Biochemist: The target is a metal-sulfur cluster assembly factor from Ignavibacteriota: MLTPEQITTLLRNVIDPEIGVNIVDLGLVYGVEVSESEIKITMTLTTPGCPMHDSIITWTENIIKKYAPDGNVMINLVWEPAWSPARIVPSVREELGI

The starting antibody Fv is: VH: DVQLQESGPSLVKPSQTLSLTCSVTGDSDSDFGLSWIRKFPGNRLEYMGYVFDGERKKYNPSLKSRISITRDTSKNQYYLDLNSVTTEDTATYYCANFNGEYWGQGTLVTVSA VL: DIVLTQSPATLSVTPGNSVSLSCRASQSISNLNHWYQQKSHESPRLLIKFADFTDSGIPSRFSGSGSGTDFTLSINSVETEDFGMYFCQQDRYFVWTFGGGTKLEIK

A model of the two together, with the target as the first chain:
């Protein structure tokens, strides 16, 4: 079973297509929990009405399943606490000019 | 297994539009985006841009006014249009999935009078 | 405007020996460094993602390391099928950037 840190690295495959930056550096991943057979990803999106949210969630599930095929992946999509640009990794915020 | 295949003309005249198609077949891992990359003579690779879900797009700024990447969702095909080509656009053109795990075989396009 | 500088440009090696290929980024790309192999008449093949994560089906003699600006691809006990071009790539910002490549050739 992969570690929470390894899973977090894999989540960097998932890109917000509007921004072109991965969901980890955008601060959209709130938590990764790994048990014996379950991988739980707590995450959010930049807007609740984003038409891409089903695609991003499916993409997240598939990346984890590719590298941890024996694990049960559970995506816990949350809207609290609300995401804001302050959650973006500082060096990425600087590159984006915000 | 996902398979990508580029198709289009191998010879284009200067000032014309280069148009290529990428066909996607097989099981996908739900990577919903497609990128175009080209390799110049001398082994330099250049990322051209991507389209995600047919609507969300980012282009290399060096190509911004000349490039269009689109998708026909009914055929699972993606298109590259590069306007106003010159001999400097001679390259092998590849399509690849969003994360770079699957690439087409590449198609050589020569721009020559 | 991320520039990836690969060295050496060409590396001659006898099969069975080990080599290391260098990639340096003009600014930090965290661990968002990836490595591709391209043999003659073939498409690029993804070897390493995220500096040290070997892709599925890649031989264990390939490994990667690094973080920030300095990255290394190591090939332990080079085999004859390993000769070809190796490209480093980054995808931290907007568009991918590739290094100029290292040609691995038989000595």
């Amino acid at each position: 079973m992969l570690t929470p840190e390894q899973i977090t690295t894999l989540l960097r495959n998932v890109i917000d297509p509007e921004i072109g930056v991965n969901i980890v550096d955008l601060g959209l991943v709130y938590g990764v929990e790994v048990s014996e057979s379950e991988i739980k990803i707590t995450m959010t999106l930049t807007t609740p009405g984003c038409p891409m949210h089903d695609s991003i969630i499916t993409w997240t599930e598939n990346i984890i399943k590719k590298y941890a095929p024996d694990g049960n992946v559970m995506i816990n999509l949350v809207w609290e606490p609300a995401w804001s640009p302050a959650r973006i990794v500082p060096s990425v915020r600087e590159e984006l000019g915000i | 297994d996902v398979q990508l295949q580029e198709s289009g003309p191998s010879l284009v005249k200067p000032s014309q539009t280069l148009s290529l198609t990428c066909s996607v077949t097989g099981d996908s891992d739900s990577d919903f985006g497609l990128s175009w990359i080209r390799k110049f003579p001398g082994n330099r690779l250049e990322y051209m841009g991507y389209v995600f879900d047919g609507e969300r797009k980012k282009y290399n700024p060096s190509l911004k006014s000349r490039i269009s990447i689109t998708r026909d969702t009914s055929k699972n095909q993606y298109y590259l249009d590069l306007n106003s080509v010159t001999t400097e656009d001679t390259a092998t053109y590849y399509c690849a999935n969003f994360n770079g795990e699957y690439w087409g075989q590449g198609t050589l396009v020569t721009v020559s009078a | 405007d991320i520039v990836l500088t690969q060295s050496p440009a060409t590396l001659s090696v006898t099969p069975g020996n080990s080599v290391s290929l260098s990639c340096r980024a003009s600014q930090s790309i965290s661990n968002l460094n990836h490595w591709y192999q391209q043999k003659s008449h073939e498409s690029p093949r993804l070897l390493i993602k995220f500096a040290d994560f070997t892709d599925s089906g890649i031989p264990s003699r390939f490994s990667g390391s690094g973080s920030g600006t300095d990255f290394t691809l190591s090939i332990n006990s080079v085999e004859t099928e390993d000769f070809g071009m190796y490209f480093c790539q980054q995808d931290r910002y907007f568009v991918w950037t590739f290094g100029g490549g290292t040609k691995l050739e038989i000595k």

Where do they meet?

Structural biologist: At the target's Ile15 to Asn22 loop and nearby helices bearing Arg12, Trp59 and Val92. Antibody residues carry VH or VL and are numbered sequentially along each chain; unlabelled residues are the target's. All structures here are models, and the binding outcomes drawn from them are predictions, not measurements.

Biochemist: What about VH D53N + VL N31F + VL F50L?

Structural biologist: VH Asp53 grazes Met52, VL Asn31 hydrogen-bonds to Arg12, and VL Phe50 lies against Thr9, Leu10, Arg12 and Asn13. The design is predicted to be severely damaging, with no reliable binding arrangement. Lost grip around Arg12 is plausible, but no single substitution can be blamed.

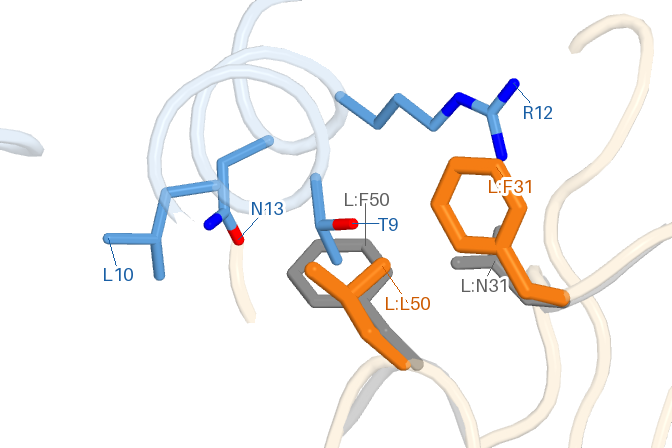
VL F50L and VL N31F beside Thr9, Leu10, Arg12 and Asn13, with old side chains gray, new ones orange and target residues blue. Here and below, any dashes link polar atoms that lie close in one sampled model; some don't hold up in repeat predictions, and the text doesn't count them.

Biochemist: And VH F32Y?

Structural biologist: VH Phe32 rests on Ser55 and Thr58. Tyrosine is predicted to destabilize the complex greatly, leaving its geometry uncertain. Perhaps the added hydroxyl finds neither room nor a partner against this helix.

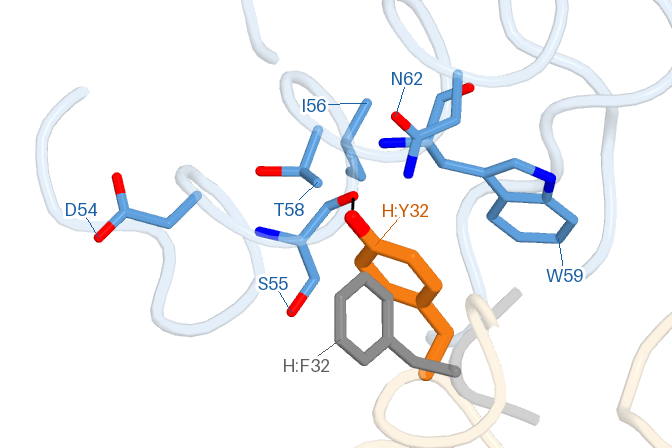
VH F32Y near Ser55, Thr58 and Trp59.

Biochemist: What does VH Y50G do?

Structural biologist: VH Tyr50 presses against Pro17 and hydrogen-bonds to its backbone. Glycine is predicted to be highly damaging, and no dependable complex emerges. Removing the side chain probably costs both holds on the loop.

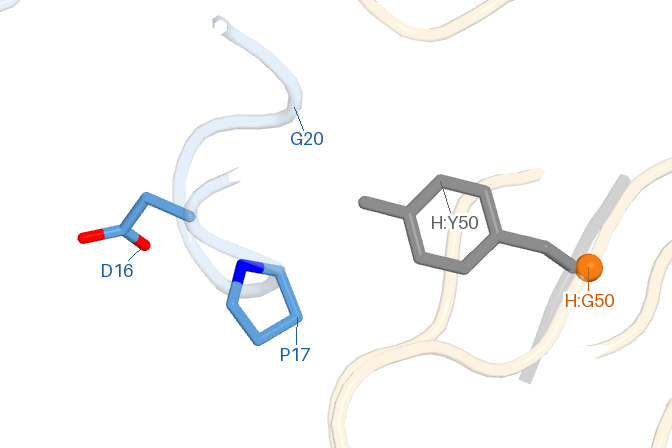
VH Y50G near Asp16, Pro17 and Gly20.

Biochemist: How about VH D53L?

Structural biologist: The aspartate only brushes Met52. Leucine is predicted to destabilize the complex sharply, and the antibody cannot be placed with confidence. So faint a contact doesn't explain that; a larger, nonpolar group may fit poorly here.

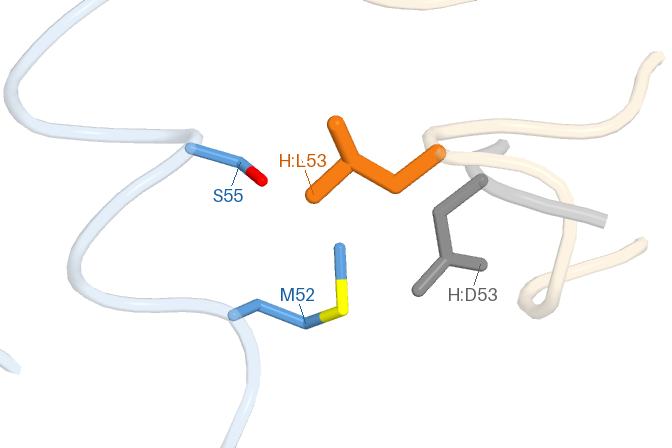
VH D53L beside Met52 and Ser55.

Biochemist: And VH D53G + VH R56I + VH F98N?

Structural biologist: Besides VH Asp53's glancing contact, VH Arg56 lies along Pro17, Glu18 and Met52, forming a salt bridge with Glu18, while VH Phe98 meets Ile15 and Trp59. The combination is predicted to be tolerated, with little net change, and isn't carried forward. VH Gly53 still grazes Met52, and VH Ile56 keeps the packing without the bridge. VH Asn98 makes no lasting contact, and VH Asn99 loses its hydrogen bonds. These interactions may be dispensable, or the effects may offset one another.

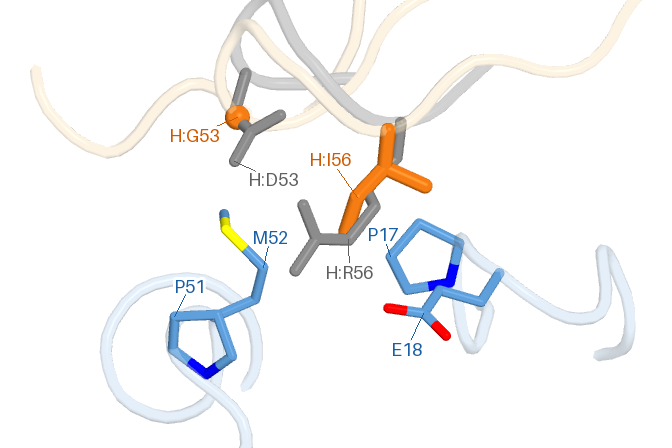
VH R56I and VH D53G near Pro17, Glu18 and Met52.

Biochemist: What happens with VH D53W?

Structural biologist: Again it replaces the aspartate at the edge of Met52. Tryptophan is predicted to be very damaging, yielding no trustworthy arrangement. With leucine's result and glycine's tolerance in combination, that suggests little room for bulk.

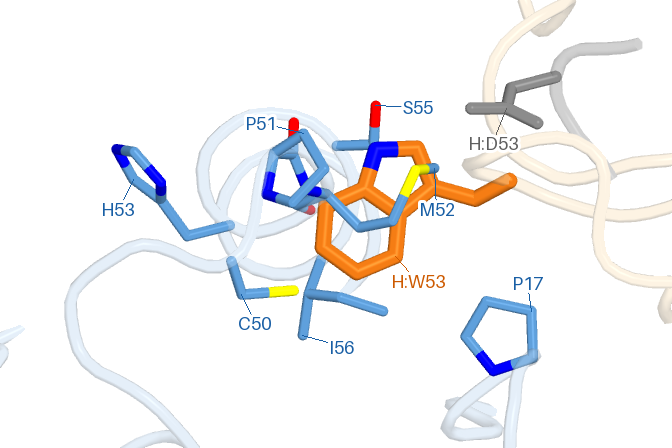
VH D53W near Pro17, Met52 and Ser55.

Biochemist: And VH N99D?

Structural biologist: VH Asn99 sits against Asn13 and hydrogen-bonds to its backbone and to Trp59. Aspartate is predicted to be advantageous, and this becomes the running best. VH Asp99 itself only skims Asn13 and Ile63. However, VH Tyr50 and VL Trp96 now reach Ile15, and VH Asp53 hydrogen-bonds to Ser55, though VL Phe94 leaves Leu96. The benefit may come from the interface settling differently.

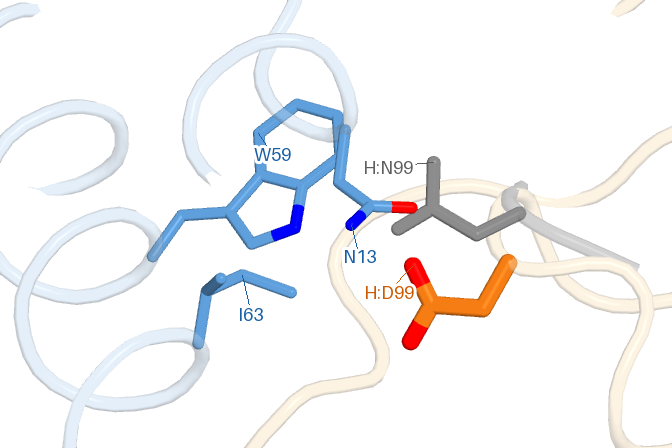
VH N99D with Asn13, Trp59 and Ile63.

Biochemist: On that background, what about VH F32M + VH F52V + VH D53T?

Structural biologist: VH Phe32 covers Ser55, Thr58 and Trp59; VH Phe52 contacts Pro17, Met52, Ser55, Ile56 and Trp59; VH Asp53 bonds to Ser55. The design is predicted to destabilize the complex severely, with no credible placement. Losing both rings could leave the helix poorly covered, though the substitutions aren't separated.

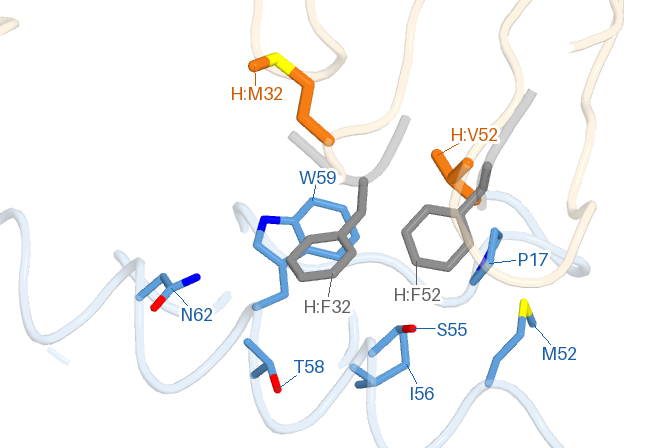
VH F52V and VH F32M near Pro17, Met52, Ser55, Thr58 and Trp59.

Biochemist: And VH R56I + VH E101D + VL W96Y?

Structural biologist: VH Arg56 has its packing and its bridge to Glu18, VH Glu101 pairs with Lys66, and VL Trp96 touches Ile15. Together they are predicted to stabilize the complex, so all join VH N99D in the running best. VH Ile56 preserves the packing, VH Asp101 keeps the Lys66 bridge, and VL Tyr96 hydrogen-bonds to Gly20's backbone. VH Asp99 also gains a bond to Trp59, and VL Phe53 reaches Thr9. The new hydrogen bonds may help, but the credit belongs to the set.

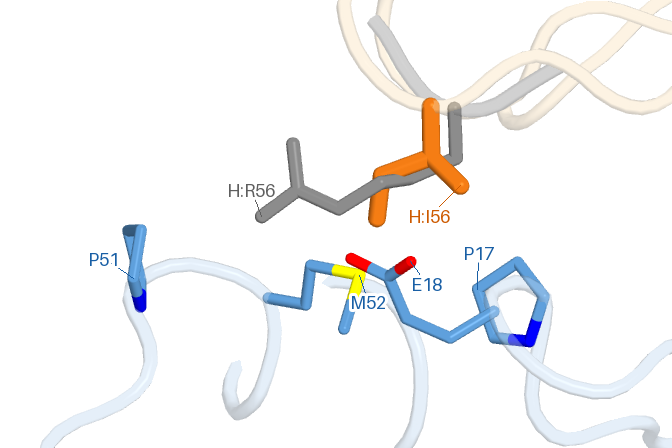
VH R56I beside Pro17, Glu18 and Met52.

Biochemist: What of VH G33P + VH F98Y + VL D52E?

Structural biologist: VH Gly33 and VL Asp52 have no persistent target contact; VH Phe98 rests on Ile15 and Trp59. This is predicted to be tolerated without clear gain, so the running best stands. VH Tyr98 keeps those contacts, VH Pro33 meets Trp59, VH Asp53 leans on Met52, and VL Glu52 stays unengaged. VH Phe32 loses Ser55 and Thr58, so gains and losses may cancel.

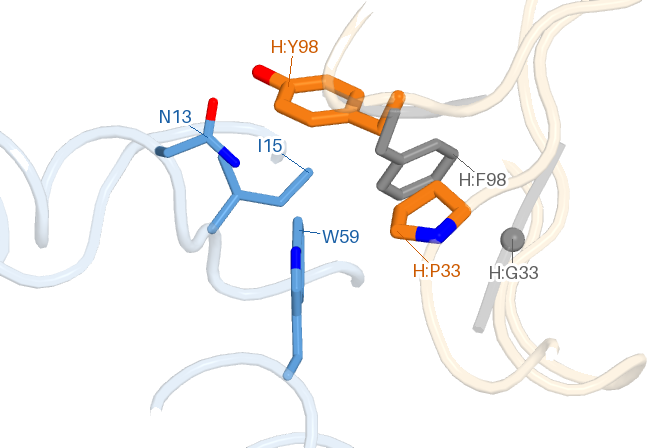
VH F98Y and VH G33P near Asn13, Ile15 and Trp59.

Biochemist: And VH G54S?

Structural biologist: VH Gly54 makes no consistent contact with the target. Serine is predicted to be strongly damaging. It touches Met52, but VH Phe52 loses Ser55 and Ile56, and VH Asp53 loses its hydrogen bond. Glycine may permit a loop shape that positions those neighbours.

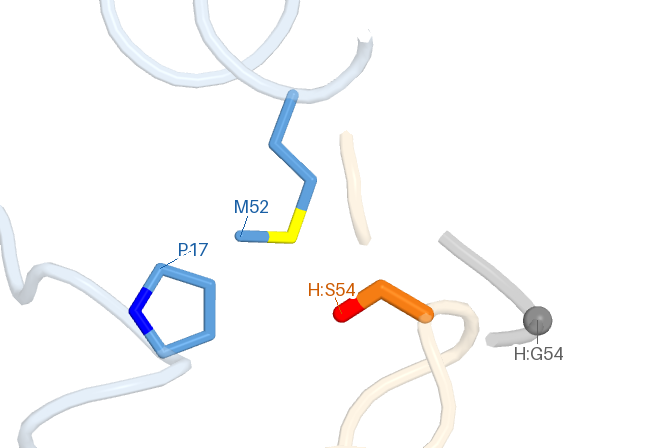
VH G54S near Pro17 and Met52.

Biochemist: How does VH F98I + VL L32V + VL F50Y fare?

Structural biologist: VH Phe98 contacts Ile15 and Trp59, VL Leu32 lies against Arg12, and VL Phe50 spans Thr9, Leu10, Arg12 and Asn13. The combination is predicted to destabilize the complex greatly. VH Ile98 just reaches Lys66, VL Val32 meets Asn62, and VL Tyr50 contacts Trp59 and hydrogen-bonds to Asn62. VL Ser30 also lets go of Arg12. The antibody appears to have shifted, with no one substitution identifiable as the cause.

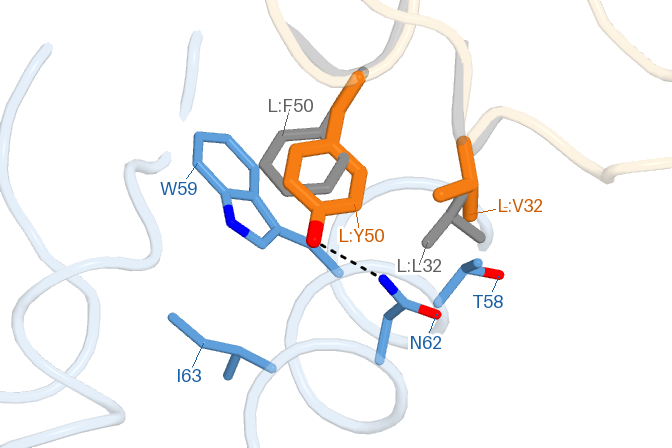
VL F50Y and VL L32V with Thr58, Trp59, Asn62 and Ile63.

Biochemist: And VH I56K?

Structural biologist: VH Ile56 lies across Pro17, Glu18 and Met52. Lysine is predicted to be tolerated, essentially unchanged, so isoleucine stays. Lysine keeps that packing and restores the Glu18 bridge, while VH Phe32 trades Ser55 for Asn62 and VH Lys58 loses Gly20. Packing seems to matter more than charge here.

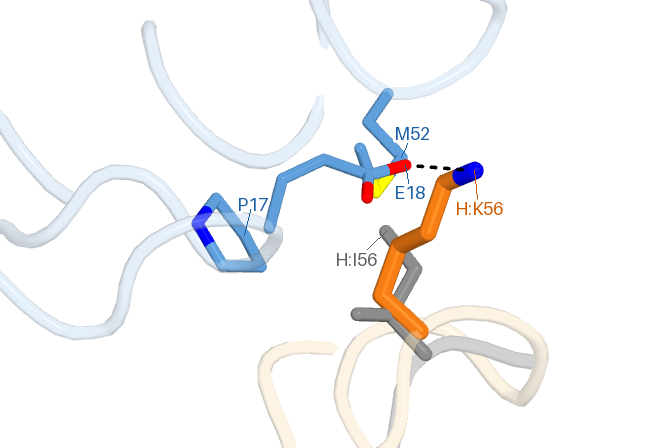
VH I56K beside Pro17, Glu18 and Met52.

Biochemist: What about VL F53V + VL D55N + VL Y96L?

Structural biologist: VL Phe53 rests on Gln6 and Thr9, VL Asp55 pairs with Lys66, and VL Tyr96 bonds to Gly20's backbone. The design is predicted to be severely damaging. None of the replacements holds a target contact, and VH Asp99 loses its Trp59 bond. A ring, a charge and a hydroxyl disappear together, so their shares are unknown.

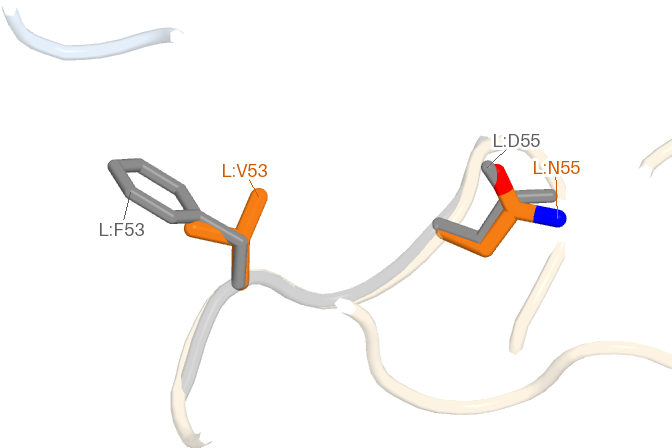
Close-up of VL F53V and VL D55N.

Biochemist: And VH Y50H?

Structural biologist: VH Tyr50 now touches Ile15 and Pro17 and bonds to Pro17's backbone. Histidine is predicted to destabilize the complex drastically, leaving no reliable arrangement. Like glycine, it probably cannot supply tyrosine's reach and packing.

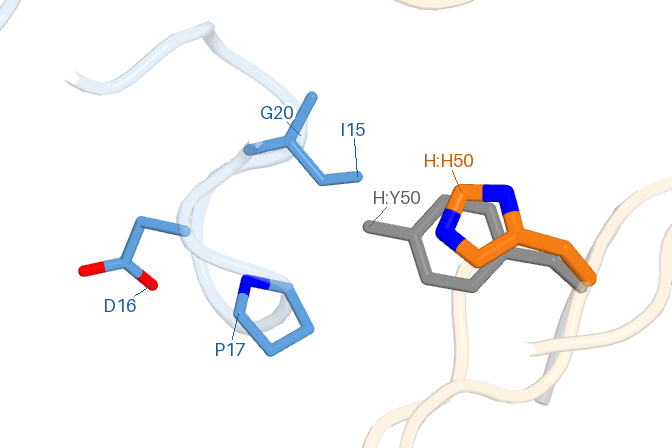
VH Y50H near Ile15, Asp16, Pro17 and Gly20.

Biochemist: Which design is best overall?

Structural biologist: VH R56I + VH N99D + VH E101D + VL W96Y, predicted to be far more advantageous than the start, with a confidently modelled interface: VH: DVQLQESGPSLVKPSQTLSLTCSVTGDSDSDFGLSWIRKFPGNRLEYMGYVFDGEIKKYNPSLKSRISITRDTSKNQYYLDLNSVTTEDTATYYCANFDGDYWGQGTLVTVSA VL: DIVLTQSPATLSVTPGNSVSLSCRASQSISNLNHWYQQKSHESPRLLIKFADFTDSGIPSRFSGSGSGTDFTLSINSVETEDFGMYFCQQDRYFVYTFGGGTKLEIK

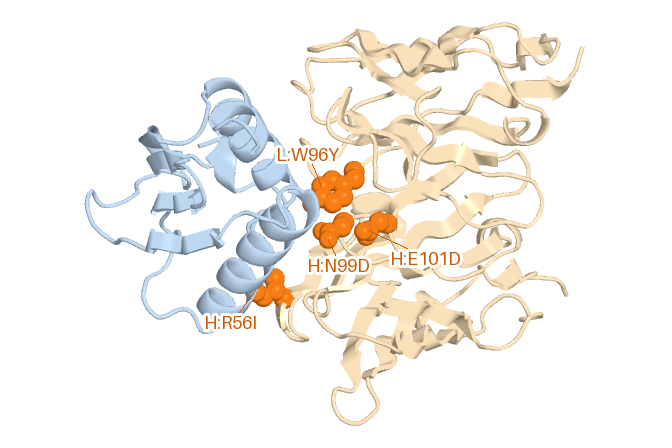
The whole final complex, target pale blue and antibody pale orange, with side chains that differ from the start as orange spheres.

Biochemist: So what does this target want?

Structural biologist: The predictions favor tyrosine at VH 50 against Ile15 and Pro17, phenylalanine at VH 32 along the Trp59 helix, and aspartate at VH 99. VH 56 needs to cover Pro17 and Met52 but needn't be charged.

With evidence only from combinations, they also favor phenylalanines at VH 52, VL 50 and VL 53 against the helices, tyrosine at VL 96 for Gly20's backbone, and acidic residues at VH 101 and VL 55 facing Lys66. They argue against bulk at VH 53, replacing VH Gly54 with even a small serine, adding a hydroxyl at VH 32, or shortening VH Tyr50.